Designing an antibody Fv against the bacteriophage HK97-gp10 tail component

The starting design is an antibody Fv that sits against a mostly helical face of its target, the bacteriophage HK97-gp10 tail component.

Target: MTDCAKVFETALAAGNAALEAAKPTPMTVVGGGERYFVSEGACGFAWVAFKGNTKFGRWAKKVGVARAAYPTGMQYWVSQGGQSVDRKEAFARAFAAVLNSNGIEAYANYRMD

Starting design: VH: EVKLHQSGAELVNPGASVKISCKAPGYDFTSDFIEWVKQRPGHGLEWIGEIDTENGDTNYNEKFKDKATFTADTSSNTAYMQLSSLTSDDSAVYYCAKGPDRYWGQGTTVTVSS VL: DIELTQSPSSMYASLGERVTITCKASQDVVGLLNWFQQKPGKSPKTLIYHANKLADGVPSRFSGSGSGQDYSLIISSLEFEDMGIYYCLQGFIDPLTFGGGTKLELK

In silico complex, binder last:
Amino acid sequence: MTDCAKVFETALAAGNAALEAAKPTPMTVVGGGERYFVSEGACGFAWVAFKGNTKFGRWAKKVGVARAAYPTGMQYWVSQGGQSVDRKEAFARAFAAVLNSNGIEAYANYRMD
Amino acid sequence: EVKLHQSGAELVNPGASVKISCKAPGYDFTSDFIEWVKQRPGHGLEWIGEIDTENGDTNYNEKFKDKATFTADTSSNTAYMQLSSLTSDDSAVYYCAKGPDRYWGQGTTVTVSS
Amino acid sequence: DIELTQSPSSMYASLGERVTITCKASQDVVGLLNWFQQKPGKSPKTLIYHANKLADGVPSRFSGSGSGQDYSLIISSLEFEDMGIYYCLQGFIDPLTFGGGTKLELK
């Protein structure tokens, strides 16, 4: 569907803009008697969940931008933002917001590594 | 090594129909779409359309919507493409593929006689 | 429809050479670009999917790069079995479309 592709493209643009604007919480890690400054903050993962039995869900499965979730649904996994969970979460939230504004029920998720 | 298995070559008269089968391994038939592709000698590849083997939904390239009809039979793990009202322009090799990034069938040559 | 323009249309290369084939899309395909190889009389074989992911069983000398409208297939060190025709395919917007092909021949 051309409309689904346009929504996805808009969501990617919004996600990338939020990722670039993000300001991760820096951290200091102590190991082996040394202190290490990690400007990008904690490592982690983020993804956007949505239903698979909708026009958008079927489109996302077809083109391969999302993977199936157990037991149901689809997930778009954020590959952008390096290792930074803060940047990935910012991407996921902005991405999901675009989907929701287009009538596609979606949820941003993240998990620290 | 793991390939889709298509039905054999067809020699058919103009105006007739032909039905090409594409059998997938049974363990994964419904997990992906089956794509159908046309290749003519000296011409590139053309996407005919696809079928979602999970629910039977189809999506056709507008160029082929009055030419091709897709079906799937989950009990036999087989997808089908029927080509109707055949002309010489339909003479080609037809491929099925399970996700264009994974597996292709061996191709089925259709020849429309004069 | 999205047009994919491959360059070059044909080329000669020596064993061990680095080979680069390009594919330019008429609009952004957001990394949903695949590369496959076809030898005469044989079915296509997928090499790279989603711009840069190596398909199962494909030698590591193959790699892909690019984003937006501009994509490349790279063979780091050409081997004899790499002769054939290479195609790009965009999977983003229907109808799915193919590049015109790049014929790779041994010098």
């Amino acid at each position: 569907m051309t409309d689904c592709a346009k929504v996805f493209e808009t969501a990617l643009a919004a996600g990338n803009a939020a990722l670039e604007a993000a300001k991760p919480t820096p951290m200091t890690v102590v190991g082996g008697g040394e202190r290490y400054f990690v400007s990008e903050g904690a490592c982690g993962f983020a993804w956007v969940a949505f239903k698979g039995n909708t026009k958008f869900g079927r489109w996302a499965k077809k083109v391969g931008v999302a993977r199936a979730a157990y037991p149901t649904g689809m997930q778009y996994w954020v590959s952008q933002g390096g290792q930074s969970v803060d940047r990935k979460e910012a991407f996921a939230r902005a991405f999901a917001a675009v989907l929701n504004s287009n009538g596609i029920e979606a949820y941003a998720n993240y998990r620290m590594d | 090594e793991v390939k889709l298995h298509q039905s054999g070559a067809e020699l058919v008269n103009p105006g007739a129909s032909v039905k090409i089968s594409c059998k997938a391994p049974g363990y994964d038939f419904t997990s992906d779409f089956i794509e159908w592709v046309k290749q003519r000698p000296g011409h590139g590849l053309e996407w005919i359309g696809e079928i979602d083997t999970e629910n039977g939904d189809t999506n056709y390239n507008e160029k082929f919507k009055d030419k091709a009809t897709f079906t799937a039979d989950t009990s036999s793990n087989t997808a089908y493409m029927q080509l109707s009202s055949l002309t010489s322009d339909d003479s080609a090799v037809y491929y099925c593929a399970k996700g264009p990034d994974r597996y292709w069938g061996q191709g089925t040559t259709v020849t429309v006689s004069s | 429809d999205i047009e994919l323009t491959q360059s070059p249309s044909s080329m000669y290369a020596s064993l061990g050479e680095r080979v680069t084939i390009t594919c330019k899309a008429s609009q952004d395909v957001v990394g949903l670009l695949n590369w496959f190889q076809q030898k005469p009389g044989k079915s296509p074989k997928t090499l790279i999917y989603h711009a840069n992911k190596l398909a199962d069983g494909v030698p590591s000398r193959f790699s892909g790069s690019g984003s937006g409208q501009d994509y490349s297939l790279i063979i780091s060190s050409l081997e004899f079995e790499d002769m054939g025709i290479y195609y790009c395919l965009q999977g983003f917007i229907d109808p799915l479309t193919f590049g015109g092909g790049t014929k790779l021949e041994l010098k």

Residues are numbered sequentially along each chain, not by an antibody scheme. Heavy-chain Glu50 and light-chain Asp94 form salt bridges with target Lys62, heavy-chain Asp52 and Glu54 with target Lys61, and heavy-chain Asp57 with target Arg58. Heavy-chain Phe33 lies against both lysines. In the light chain, Val30 meets target Leu12, Leu32 covers target Val63 and Val65, His50 rests on target Gly64, and Phe92 touches target Ala5 and Trp59. Light-chain Asp28 sits near the similarly charged target Glu9.

All structures here are computed, as is the direction of each change in binding, and no measurement confirms them. Each round modifies the incumbent, the best design so far.

What happens when heavy-chain S31N is combined with light-chain L32F and F92P?

Prediction: Binding is reduced, and the starting design stays. Beforehand, heavy-chain Ser31 only grazes target Lys61, while light-chain Leu32 and Phe92 cover nonpolar target residues. The variant cannot be placed reliably, so its contacts are unknown. Proline removes an aromatic surface and phenylalanine may crowd the target's valines, but neither effect is isolated.

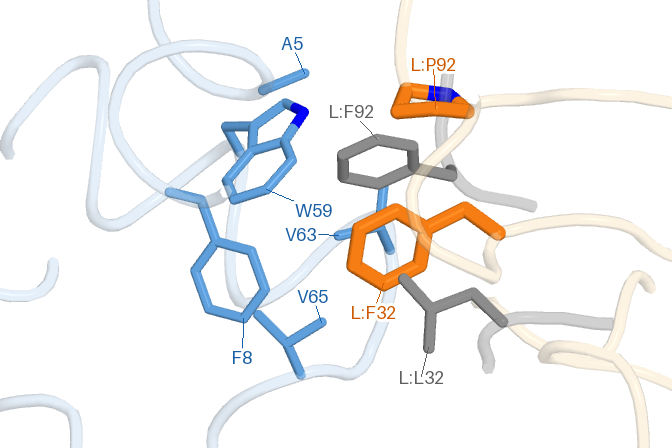
Light-chain L32F and F92P near target Ala5, Trp59, Val63 and Val65, with old side chains gray, new ones orange and target residues blue. The close-ups each come from a single predicted structure, whose polar contacts are dashed; the text follows the consensus of the predictions, so the two can differ.

How does the design fare with heavy-chain S31D and light-chain A55M and D94E?

Prediction: It is expected to bind more tightly and becomes the incumbent. Heavy-chain Asp31 turns a faint contact with target Lys61 into a salt bridge. Light-chain Glu94 keeps the bridge to target Lys62, and light-chain position 55 makes no lasting contact either way. Elsewhere, heavy-chain Glu54 leaves target Lys61 and replaces heavy-chain Asp57 at target Arg58, heavy-chain Pro100 meets target Lys62, and light-chain Asp28 is no longer near target Glu9. The gain belongs to the three substitutions as a set.

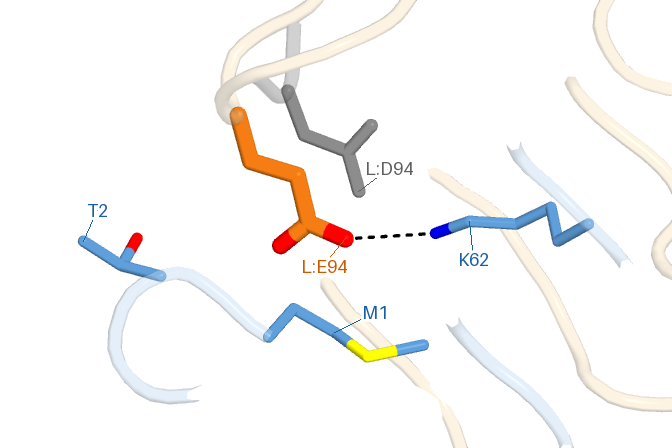
Light-chain D94E beside target Met1, Thr2 and Lys62.

What does light-chain H50D do on its own?

Prediction: The variant scores far below the incumbent and is dropped. Light-chain His50 hydrogen-bonds to the backbone of target Val63 and lies against target Gly64, whereas the aspartate version has no dependable bound position. A shorter, negative side chain probably cannot replace that bond, and it is costly to strip of water beside an uncharged surface.

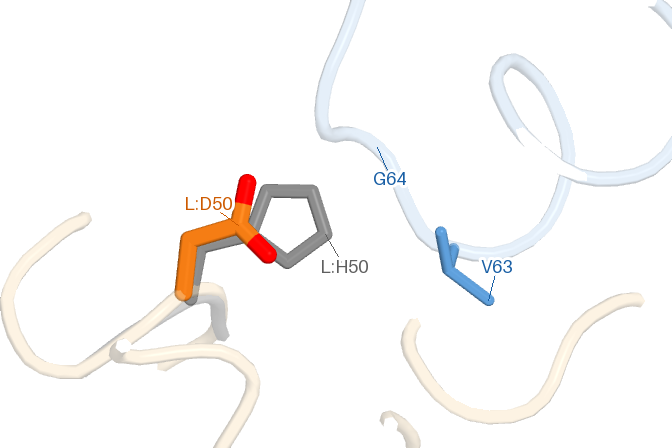
Light-chain H50D, overlaid on the earlier design's pose, with target Val63 and Gly64.

How does light-chain V30L, which adds a single carbon, compare?

Prediction: Binding is improved, and the substitution is carried forward. In the incumbent, light-chain Val30 scarcely reaches target Phe8 and Leu12; leucine settles against both. Light-chain Leu32 also shifts from target Val65 to Gly64. Target Phe8 and Leu12 lie one helical turn apart, forming a hydrophobic patch that the longer side chain likely covers better.

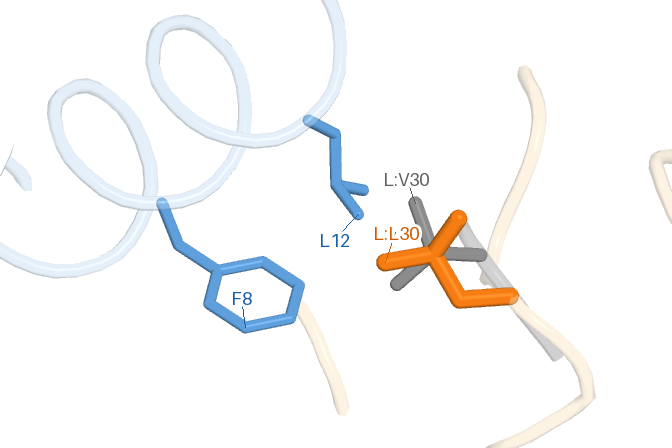
Light-chain V30L beside target Phe8 and Leu12.

What follows from adding a hydroxyl through light-chain F92Y?

Prediction: Binding is essentially unchanged, so phenylalanine stays. Light-chain Phe92 contacts target Ala5, Phe8, Glu9 and Trp59. Tyrosine keeps the last two and hydrogen-bonds to target Glu9, while light-chain Leu30 loses target Leu12. The new bond plausibly just offsets the lost nonpolar contact.

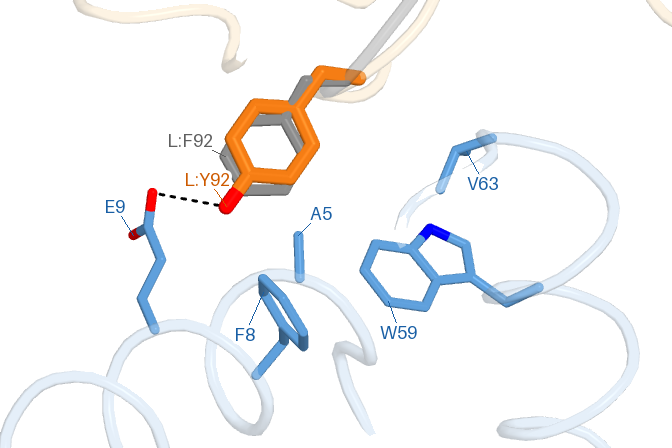
Light-chain F92Y among target Ala5, Phe8, Glu9 and Trp59.

Where do heavy-chain T30I and F33L, with light-chain L30S, leave the design?

Prediction: It is expected to bind much more weakly, and the incumbent stands. Heavy-chain Thr30 only brushes target Arg58, but heavy-chain Phe33 lies along target Lys62 and light-chain Leu30 covers target Phe8 and Leu12. No trustworthy complex emerges for the variant. Shrinking two packing side chains, and making one polar, may remove too much buried surface.

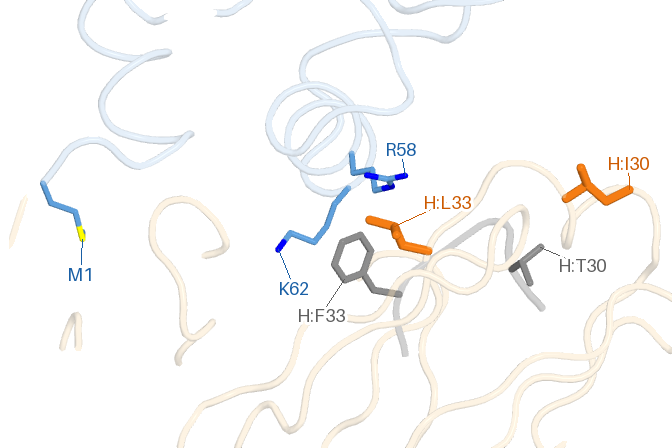
Heavy-chain F33L and T30I with target Met1, Arg58 and Lys62.

What about heavy-chain D31E together with light-chain L32F and F92M?

Prediction: Binding is sharply reduced, and none is kept. The original residues supply the heavy-chain bridge to target Lys61 and light-chain contacts with target Val63, Gly64 and the surface around Trp59. What replaces these is unknown, because the variant's placement is uncertain. Light-chain L32F has now appeared in two losing sets, but both also remove light-chain Phe92, so blame cannot be assigned.

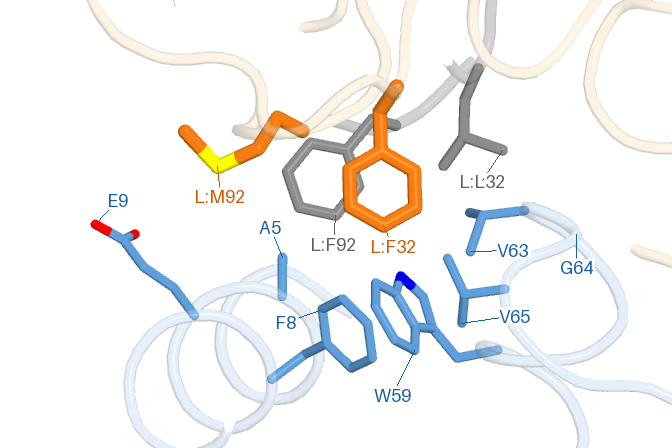
Light-chain F92M and L32F near target Phe8, Trp59, Val63 and Val65.

Does heavy-chain N59Y alter the picture?

Prediction: It scores about level with the incumbent and is not adopted. Heavy-chain Asn59 skims target Lys62; tyrosine instead leans on target Met1, while light-chain Leu32 loses target Gly64. Chain ends are often mobile, so a contact there may be worth little.

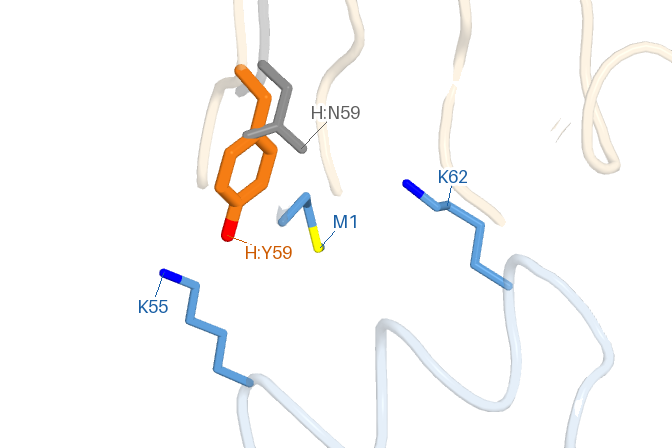
Heavy-chain N59Y with target Met1, Lys55 and Lys62.

How do heavy-chain E54D and N59D perform alongside light-chain F92M?

Prediction: The set is expected to hurt badly and is discarded. In the incumbent, heavy-chain Glu54 rests against and pairs with target Arg58, heavy-chain Asn59 hardly meets target Lys62, and light-chain Phe92 spans target Ala5, Phe8, Glu9 and Trp59. The variant yields no reliable arrangement. The shorter acid may fall short of the arginine, and methionine may be a poor stand-in for a flat ring, though the round cannot separate these ideas.

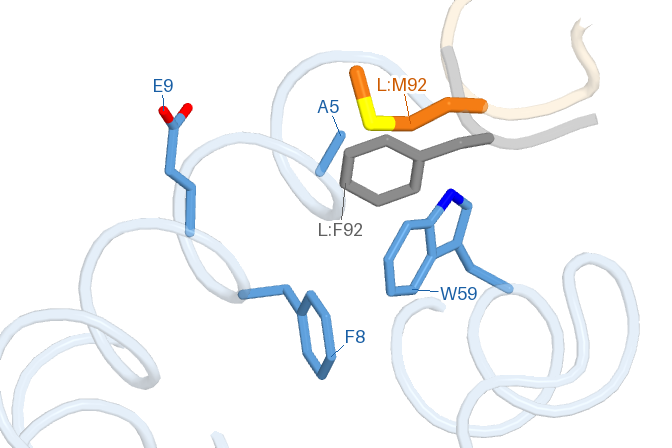
Light-chain F92M facing target Ala5, Phe8, Glu9 and Trp59.

What is the effect of light-chain L30D alone?

Prediction: The design binds far more weakly in the model, so leucine remains. The contact of light-chain Leu30 with target Phe8 and Leu12 gives way to a complex too uncertain to read. Aspartate resembles leucine in shape but brings a charge to a greasy patch, close to target Glu9. Together with the valine comparison, this suggests the position needs both reach and hydrophobicity.

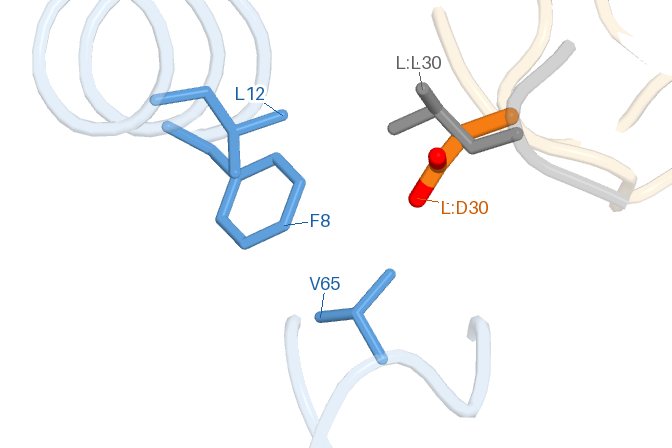
Light-chain L30D near target Phe8, Leu12 and Val65.

What comes of heavy-chain G99P, in the third heavy-chain binding loop?

Prediction: This substitution is expected to help, and it joins the incumbent. Glycine has no stable target contact, whereas proline presses against target Lys62. Heavy-chain Asp31 gains a bridge to target Arg58, and light-chain Leu32 returns from target Gly64 to Val65. Proline offers nonpolar surface to the lysine's hydrocarbon stem and may also stiffen the loop in a useful shape.

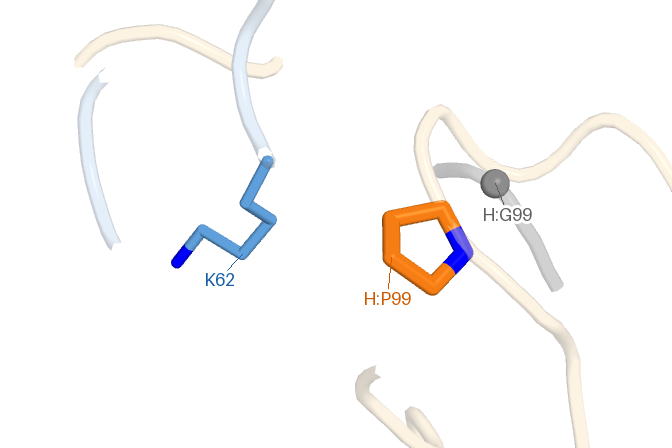
Heavy-chain G99P beside target Lys62.

What happens when light-chain E94Q removes a charge?

Prediction: Binding stays about the same, and glutamate is retained. Its salt bridge to target Lys62 disappears, leaving glutamine in only glancing contact with target Met1, Thr2 and Lys62. The bridge may add little because heavy-chain Glu50 also pairs with that lysine.

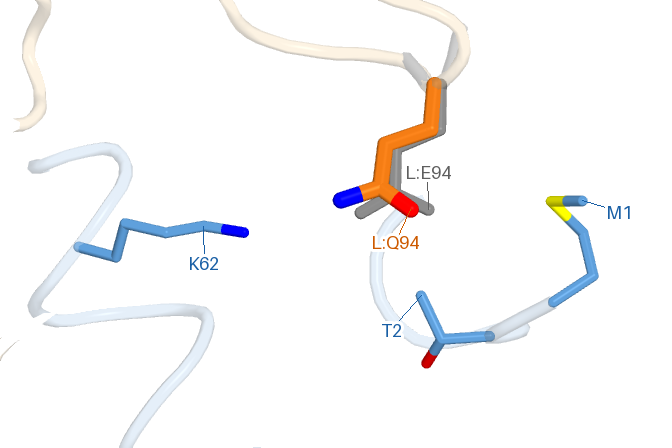
Light-chain E94Q with target Met1, Thr2 and Lys62.

How does the design respond to heavy-chain F29I and D101K plus light-chain I93L?

Prediction: It scores above the incumbent and takes its place. Neither heavy-chain position holds a target contact before or after. Light-chain Ile93 grazes target Ala5 and Glu9, while leucine sits against target Thr2. Heavy-chain Phe33 and Pro100 pick up target Met1 and Lys62, respectively. However, light-chain Leu30 loses target Leu12, light-chain Phe92 loses target Trp59, and light-chain Asp28 again approaches target Glu9. These mixed contacts do not clearly explain the gain.

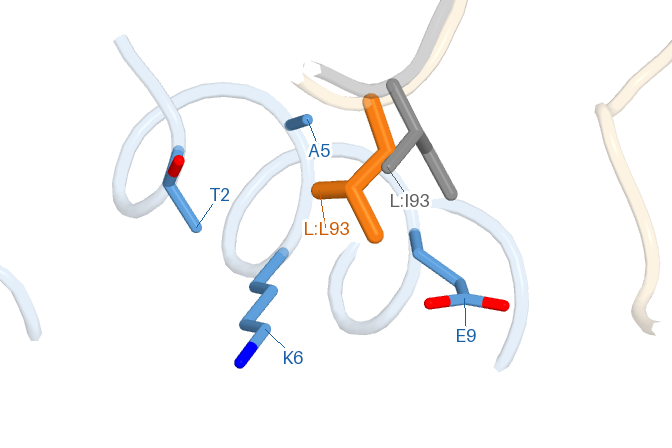
Light-chain I93L near target Thr2, Ala5, Lys6 and Glu9.

Which way, if any, does heavy-chain D52T move the design?

Prediction: Binding is reduced, so aspartate stays. Heavy-chain Asp52 by now bridges to target Arg58, and threonine makes no consistent contact. Heavy-chain Asp31 also loses its bridge to that arginine, although heavy-chain Glu54 trades its packing there for one, and heavy-chain Phe33 moves from target Met1 to Lys61. The aspartate seems to help organize the acidic cluster around the arginine.

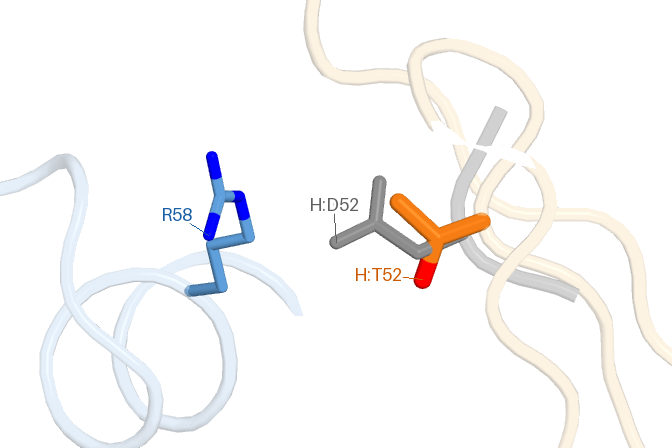
Heavy-chain D52T beside target Arg58.

What if heavy-chain D31S restores the starting residue?

Prediction: The two designs score about alike, and the incumbent keeps aspartate. The salt bridge to target Arg58 is replaced by backbone hydrogen bonds to target Arg58 and Lys61, which may compensate. Arriving in a winning set does not make a residue indispensable.

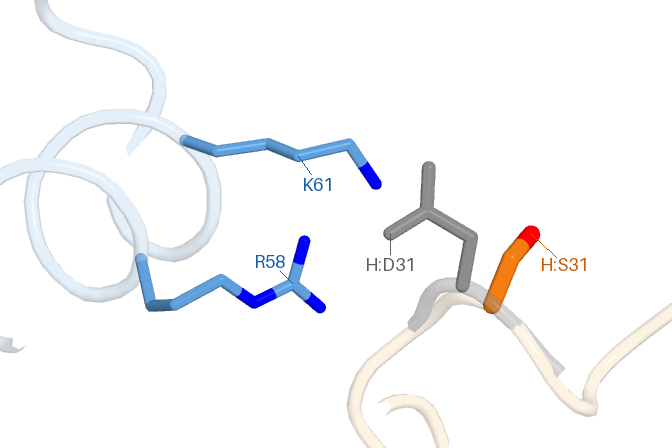
Heavy-chain D31S with target Arg58 and Lys61.

What do heavy-chain P99Y and P100W do in company with light-chain H50Q?

Prediction: Much weaker binding is expected, and the incumbent holds. Heavy-chain Pro99 touches target Lys62, heavy-chain Pro100 lies along target Lys62, Val63 and Gly64, and light-chain His50 bonds to the backbone of target Val63. The variant cannot be positioned with any certainty. Two bulky aromatics may not fit where the prolines sit, and losing the histidine may contribute.

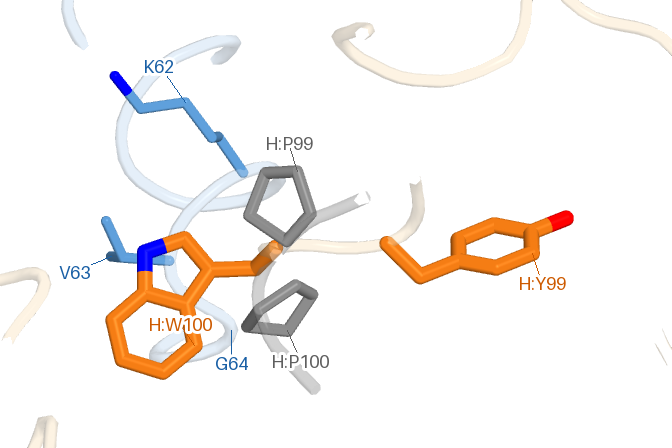
Heavy-chain P100W and P99Y near target Lys62, Val63 and Gly64.

The best design overall is the incumbent from the thirteenth round. It carries heavy-chain F29I, S31D, G99P and D101K with light-chain V30L, A55M, I93L and D94E. Its interface is modelled with confidence, and it is predicted to bind far more tightly than the start.

Final design: VH: EVKLHQSGAELVNPGASVKISCKAPGYDITDDFIEWVKQRPGHGLEWIGEIDTENGDTNYNEKFKDKATFTADTSSNTAYMQLSSLTSDDSAVYYCAKPPKRYWGQGTTVTVSS VL: DIELTQSPSSMYASLGERVTITCKASQDVLGLLNWFQQKPGKSPKTLIYHANKLMDGVPSRFSGSGSGQDYSLIISSLEFEDMGIYYCLQGFLEPLTFGGGTKLELK

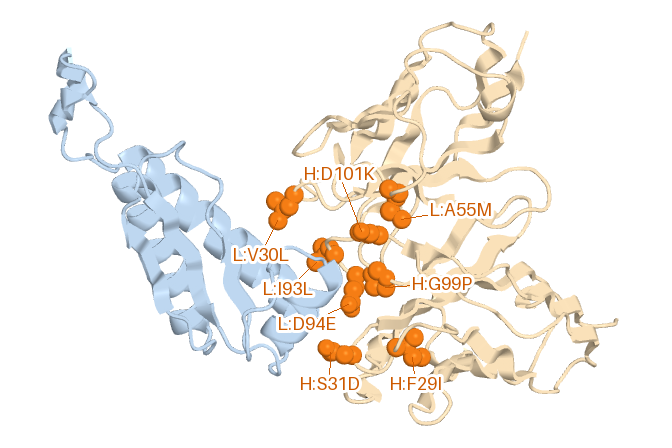
The whole final complex, with the target pale blue, the binder pale orange and side chains that differ from the start as orange spheres.

What, then, does this target want? Around its basic Arg58 and Lys62, the predictions favor acids backed by close packing. Heavy-chain Asp52 has the clearest support among the acids, while heavy-chain Glu50 keeps its bridge but is never varied. The charges at heavy-chain 31 and light-chain 94 can each be removed with little predicted effect. Proline is preferred to glycine at heavy-chain 99, where it joins heavy-chain Phe33 and Pro100 against target Lys62.

On the light chain, the predictions favor hydrophobic leucine at 30, facing target Phe8, and histidine at 50, bonding to the backbone of target Val63. Either phenylalanine or tyrosine serves at light-chain 92, and light-chain Leu32 covers target Val63 and Val65. The predictions strongly disfavor aspartate at light-chain 30 or 50, so acids suit only part of this site. Less certainly, since the evidence comes from combined substitutions, they argue against losing the ring at light-chain 92 or heavy-chain 33, and against bulky aromatics at light-chain 32 or heavy-chain 99 and 100.